Interviewer: The target is a zinc-ribbon 15 domain-containing protein from Kutzneria: MFLLIWGFRRYVQQLLMTMLVCNNCHNPAAHGLRKFTTKFTLFFIPLFPVSSRYQLQCTYCGFVSELSKEQSQALVAQNDTAAQQQSVQPQLPQNLG

The starting minibinder is: SSDDDDDDDRIIAKITAIVAGYEDPIRDVKEKLLRAERGEGSGEEVLADVARVAKAIAKEAAEVIRENGDDDDAEAIAAFLAA

Predicted complex (target, then binder):
């Protein structure tokens, strides 16, 4: 058995799913905000993260936007505020990279 | 963005170079781990050896992440080192 003693493993966590108007297809659609964390792994144990990335994907057209940590945090905050007020329509962050 | 992809590649390459310097200690730990799985030697001693090598690598990697990476990742490595 060939054992890979160390390496990097990518982990995906969905941070939220929310309705947004897509900047690519212009449809209101569910968008998944996902955090990708790459961790250094030794003897199959993920030990510490070395990279974190954030992506927003439109579930209607499949378009993927890369977000900064700040943009991801802003979207989470916007979603929490919209949920409390129920009248505010969420929008994609305008400063997507 | 494309900048994040380039930063990831640079970070991974730098950490890979660090780990290359630990090839012999890692091999020694692997041999001890395989023996412990067969009931030979001390599993507790092997776990201590794994932690020692892991923290040595993390200490060097922390500088790479501090200089090139995400602040949250740098904090997580620091927490790992403190544990």

Designer: All structures and binding effects here are predicted, not measured.

Interviewer: Would the binder swaps I15V and A61Y be worth keeping?

Designer: Not especially; predicted binding barely changes. Val15 adds contact with target Phe40, while Tyr61 trades packing on target Phe48 for packing and a backbone hydrogen bond at target Val50. Losses elsewhere, including binder Asp8's salt bridge, may offset this.

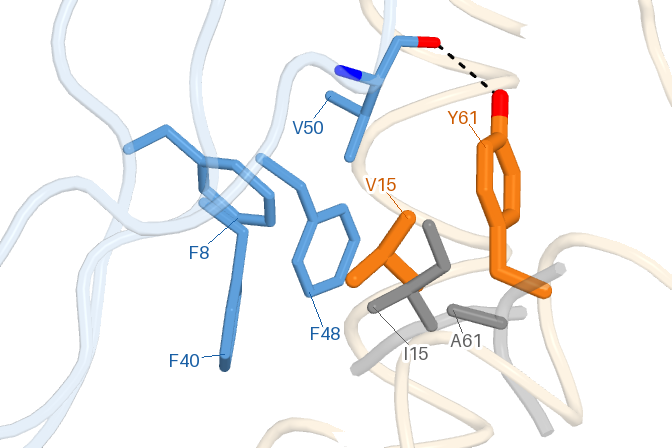
I15V and A61Y, with old side chains gray, new ones orange, and target Phe8, Phe40, Phe48 and Val50 blue. Each close-up shows one of several predicted models, with close polar atoms joined by dashes; the text goes by what most predictions agree on, which may be fewer bonds.

Interviewer: How do D73Y and F80M affect complex formation?

Designer: It is predicted to be disfavoured. Tyr73 loses aspartate's hydrogen bonds to the backbone of target Ser51 and Ser52, and Met80 gives up phenylalanine's packing against target Leu47 and Phe48. Either loss could matter.

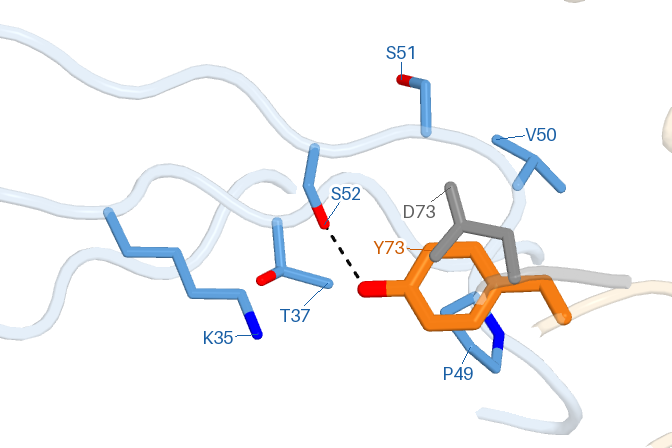
D73Y beside target Pro49, Val50, Ser51 and Ser52.

Interviewer: Up, down or flat after V19F and A58L?

Designer: Sharply down in the prediction, with no reliable placement of the binder. Val19 originally touches target Trp6 and Phe40, and Ala58 touches target Phe48, so larger side chains may crowd these spots.

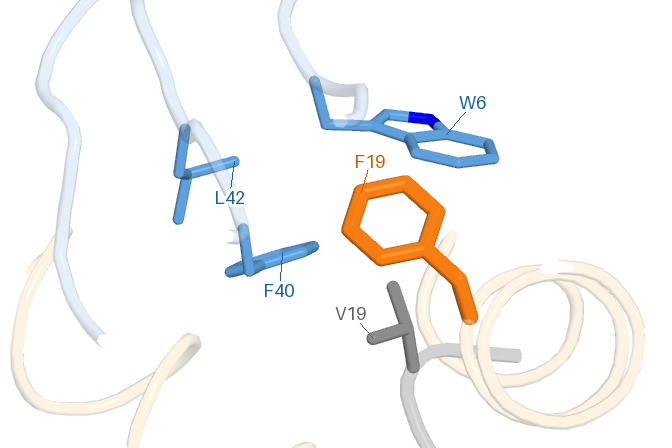
V19F with target Trp6, Phe40 and Leu42.

Interviewer: Would a candidate with V19I, D70E, D72E and I77T be preferred over the parent sequence?

Designer: No; neither is predicted to bind better. The salt bridges to target Lys69 move, Glu70's to target Arg53 and Glu72's to target Lys35. Ile19 reaches target Phe8 and Thr77 hydrogen-bonds to target Pro49's backbone, without net benefit.

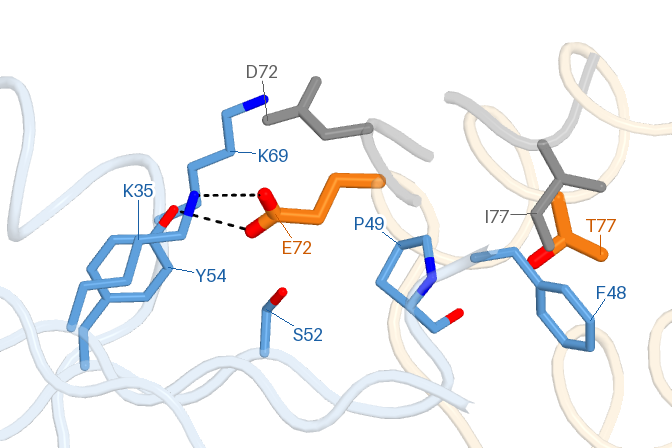
D72E and I77T among target Lys35, Phe48, Pro49, Tyr54 and Lys69.

Interviewer: Are D4S and D8E worth adopting?

Designer: Yes, predicted binding improves, and both enter the parent sequence. Ser4 removes a negative charge near target Glu66, probably easing repulsion. The longer Glu8 keeps aspartate's links to target Arg53 and Ser51, adding a salt bridge to target Arg10 and a hydrogen bond to target Thr38. Either swap could be responsible.

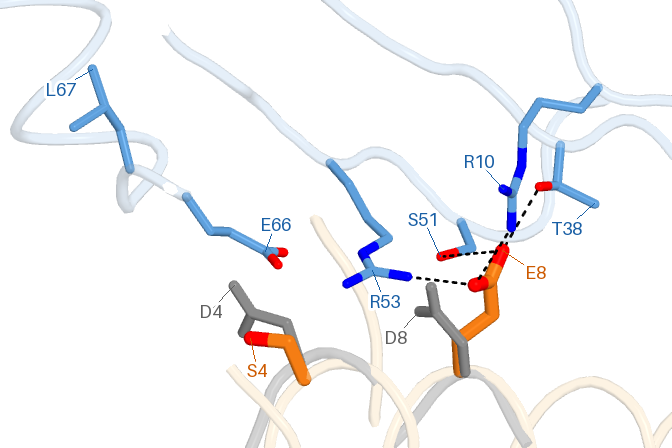
D8E and D4S with target Arg10, Thr38, Ser51, Arg53 and Glu66.

Interviewer: What do E8Q, V53Y, I65F and D71W do to complex formation?

Designer: It is predicted to be strongly disfavoured, and no dependable arrangement emerges. Gln8 lacks the charge that pairs with target Arg10 and Arg53, while the new aromatics may be too bulky, but the cause is unresolved.

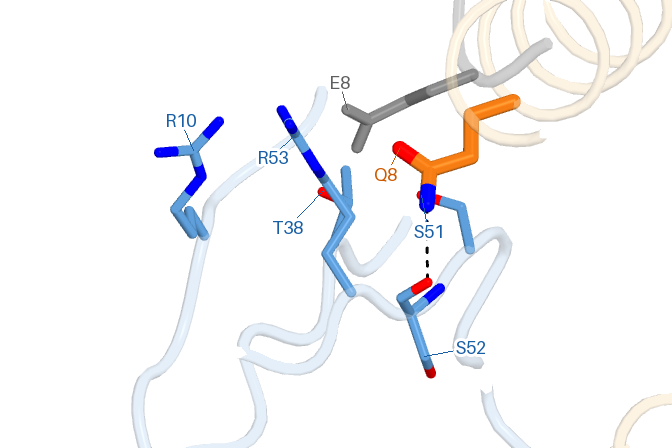
E8Q near target Arg10, Thr38, Ser51 and Arg53.

Interviewer: Does binding go up, down or stay flat with K30V and D73Y?

Designer: Down, as modelled. Val30 keeps target Ile5 but loses target Phe43. Tyr73 again forfeits the backbone hydrogen bonds, and binder Asp70 again loses its salt bridge, casting suspicion on the shared swap.

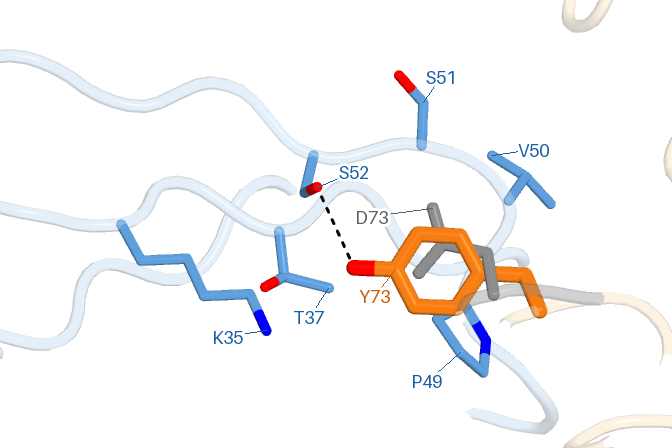
D73Y alongside target Pro49, Val50, Ser51 and Ser52.

Interviewer: Would A54W with A58L be preferred for engaging the target?

Designer: No, the parent sequence is predicted to bind far better, and this candidate cannot be placed with confidence. Both alanines lie near target Phe48, where there may be little room for more bulk.

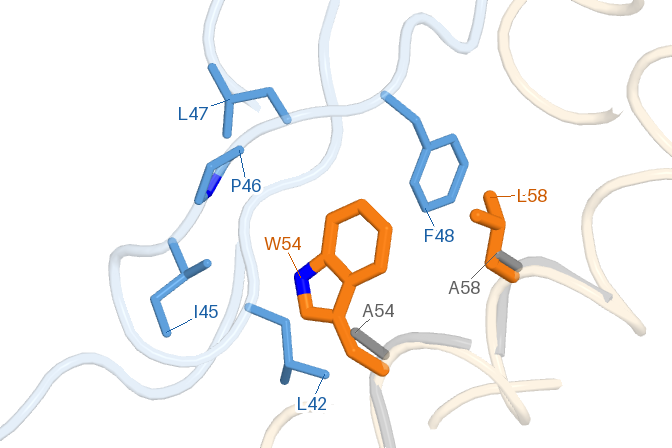
A54W and A58L with target Leu42, Leu47 and Phe48.

Interviewer: Would D5S, V46A, V50Y and I77V be worth keeping?

Designer: Yes, computed binding improves, and all are carried forward. Binder Val50 touches only target Phe43, whereas tyrosine spans target Leu42, Phe43 and Ile45 and hydrogen-bonds to Leu42's backbone. Ser5 sacrifices a salt bridge to target Arg53 but removes a like charge near target Glu66. Val77 still meets target Phe48, and position 46 makes no lasting contact. Broader packing and less repulsion are both plausible reasons.

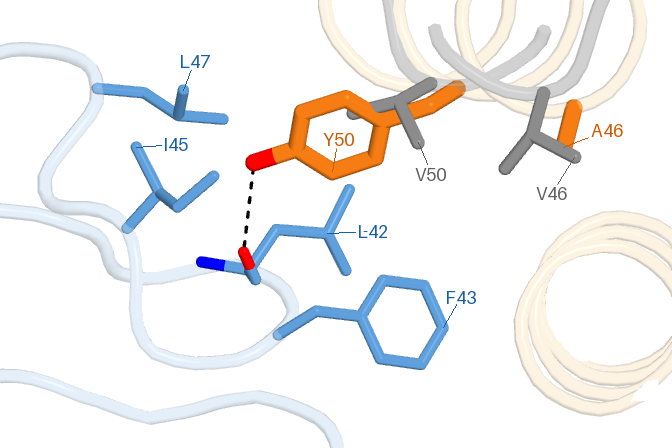
V50Y and V46A with target Leu42, Phe43, Ile45 and Leu47.

Interviewer: What is expected for complex formation with T16D, L33V, D70E and D73S?

Designer: It is predicted to be heavily disfavoured. Asp16 only grazes target Trp6, and Val33 shifts from target Phe43 to Phe2. Glu70 drops the salt bridge to target Lys69, and Ser73 loses the hydrogen bonds to target Ser52. Glu70 picks up that serine's backbone, apparently too little to compensate.

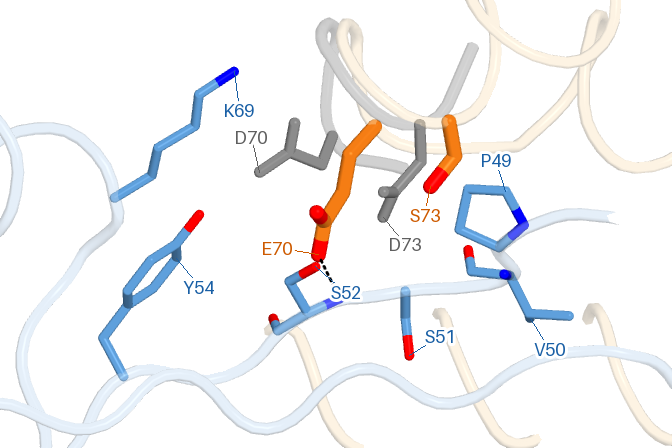
D73S and D70E near target Pro49, Ser51, Ser52 and Lys69.

Interviewer: Up, down or flat for A54M and V77F?

Designer: Far down, by prediction. Met54 rests against target Leu47 and Phe77 retains target Phe48, but binder Ile15 and Asp73 lose some packing. The added bulk may push the helices out of position.

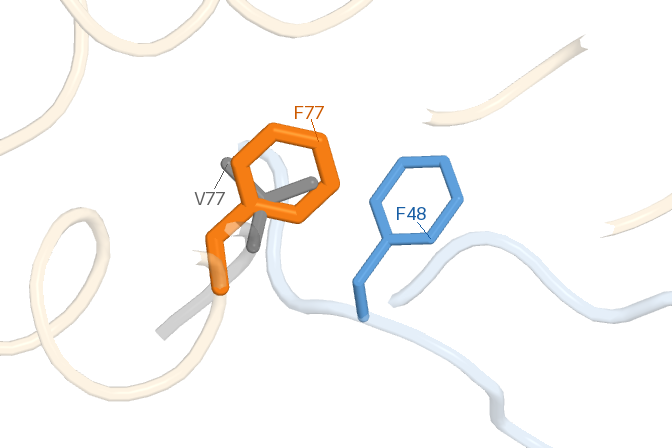
V77F beside target Phe48.

Interviewer: Is a candidate with Y50M and A76S preferable to the parent sequence?

Designer: No; their expected binding is similar. Met50 loses target Leu42, hydrogen bond included, yet still covers target Phe43 and Ile45, which may suffice. Ser76 touches target Pro49 as alanine does.

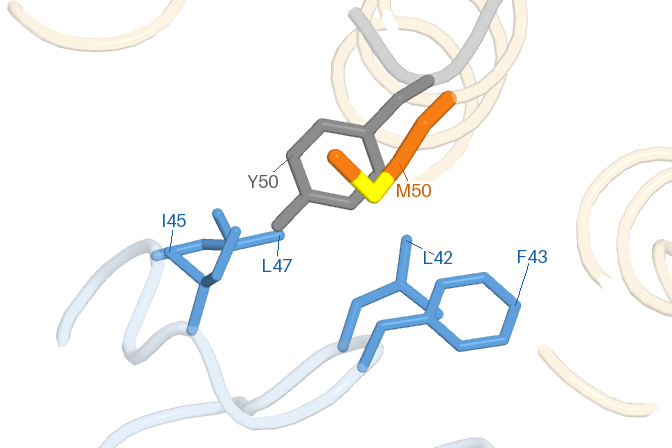
Y50M with target Leu42, Phe43 and Ile45.

Interviewer: Should I15T, Y50W, D70P and D73A be adopted?

Designer: No, predicted binding declines steeply, leaving no trustworthy bound structure. The swaps remove the acids that engage target Lys69 and Ser52, put a polar group by target Phe8 and enlarge binder position 50. None can be singled out.

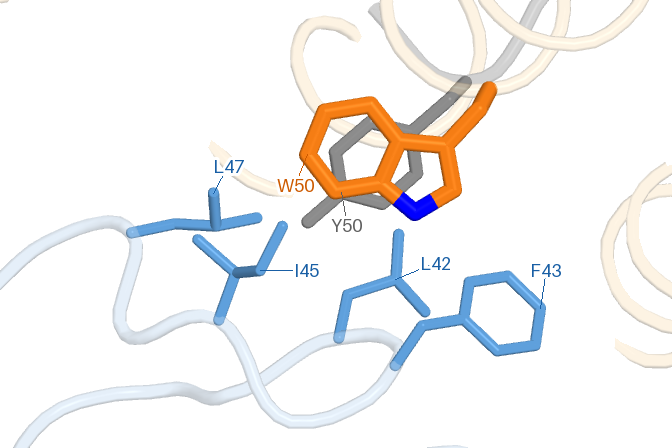
Y50W, laid onto the parent sequence's pose, with target Leu42, Phe43 and Ile45.

Interviewer: How does complex formation respond to S4W, I12M, I26Y and F80M?

Designer: It is predicted to be disfavoured. Trp4 adds packing on target Arg53 and Glu66, Tyr26 adds target Trp6 and Phe43, and both methionines keep their predecessors' partners. The contacts don't explain the decline.

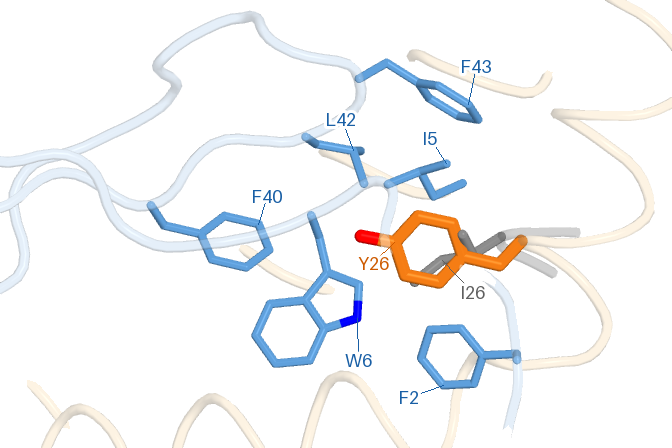
I26Y among target Ile5, Trp6, Leu42 and Phe43.

Interviewer: Up, down or flat with D3N, I15V, V19T and A51L?

Designer: Flat, as computed. Val15 exchanges target Val50 for Phe40, and Thr19, similar in shape to valine, keeps target Trp6 and Phe40. Binder Asn3 and Leu51 make little or no contact.

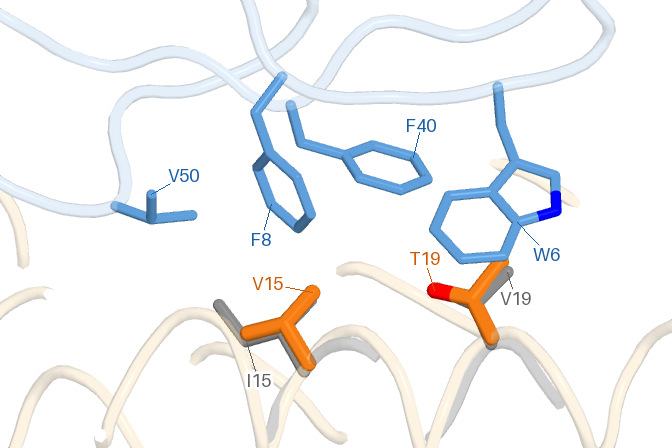
I15V and V19T with target Trp6, Phe8, Phe40 and Val50.

Interviewer: Would A61L with D72E be preferred?

Designer: No, the parent sequence is expected to bind better. Leu61 gains target Phe40 and Glu72 adds a salt bridge to target Lys35. However, binder Ile11 loses target Val50 and binder Ile65 loses target Phe48, perhaps because leucine displaces its neighbours.

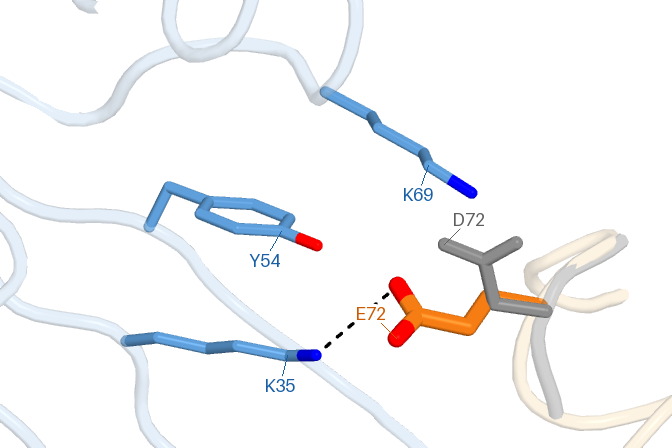
D72E near target Lys35, Tyr54 and Lys69.

Interviewer: Are E8L, T16V, Y50H and D70A worth keeping?

Designer: No, modelled binding falls sharply. Binder Val16 and His50 preserve the old contacts, but Leu8 loses its polar links to target Arg10, Arg53, Thr38 and Ser51, and Ala70 loses target Lys69. Removing those acids is the likeliest cause.

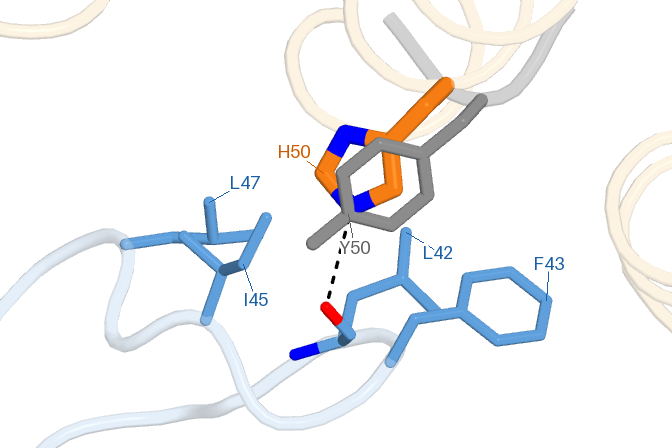
Y50H beside target Leu42, Phe43 and Ile45.

Interviewer: What happens to complex formation with D9A and Y50F?

Designer: It is predicted to be essentially unaffected. Binder position 9 has no stable contact either way. Phe50 keeps the packing on target Leu42, Phe43 and Ile45 without the hydrogen bond, suggesting that tyrosine's ring matters more than its hydroxyl.

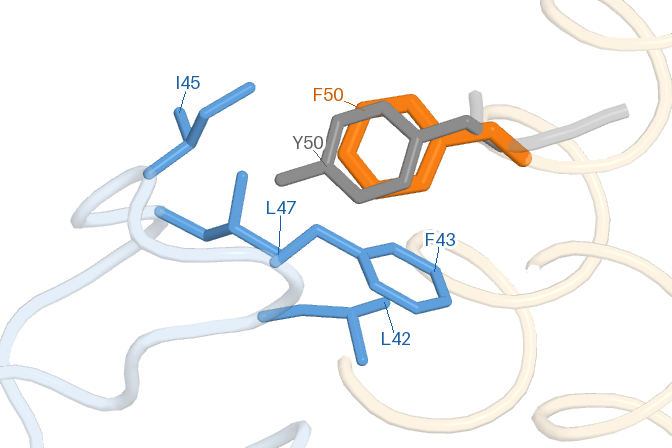
Y50F with target Leu42, Phe43 and Ile45.

Interviewer: Which candidate comes out best overall?

Designer: The one carrying D4S, D5S, D8E, V46A, V50Y and I77V, which has a confidently modelled interface and is predicted to bind better than the start: SSDSSDDEDRIIAKITAIVAGYEDPIRDVKEKLLRAERGEGSGEEALADYARVAKAIAKEAAEVIRENGDDDDAEAVAAFLAA

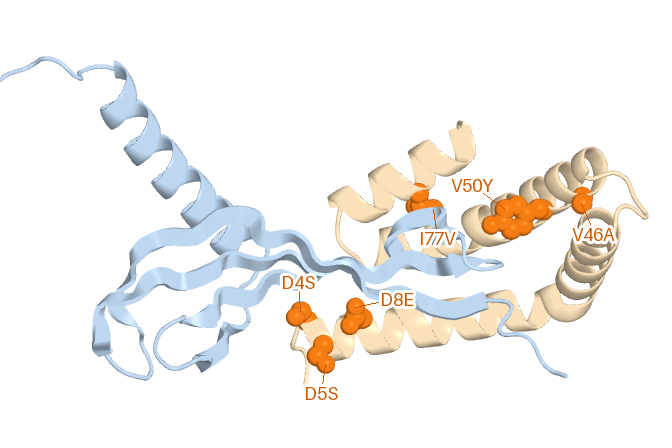
The final complex, with the target pale blue, the binder pale orange and side chains changed from the start as orange spheres.

Interviewer: What does this target want from a binder?

Designer: The predictions favour a closely fitted hydrophobic face. Binder Ile12, Ile15, Thr16 and Val19 cover target Trp6, Phe8 and Phe40, while binder Ala58, Ala61, Val77 and Phe80 surround target Phe48. Binder position 50 appears to suit a side chain that reaches target Phe43 and Ile45, whether tyrosine, phenylalanine or methionine.

Around that face, they favour well-placed acids: Glu8 for target Arg10 and Arg53, Asp70 and Asp72 for target Lys69, and Asp73 for target Ser52. Near target Glu66, neutral serines seem preferable at binder positions 4 and 5.

They argue against removing the acids at binder positions 8 and 73, or adding bulk at 54, 58 and 77, although all that evidence comes from combined swaps. Extra contacts alone do not ensure better predicted binding.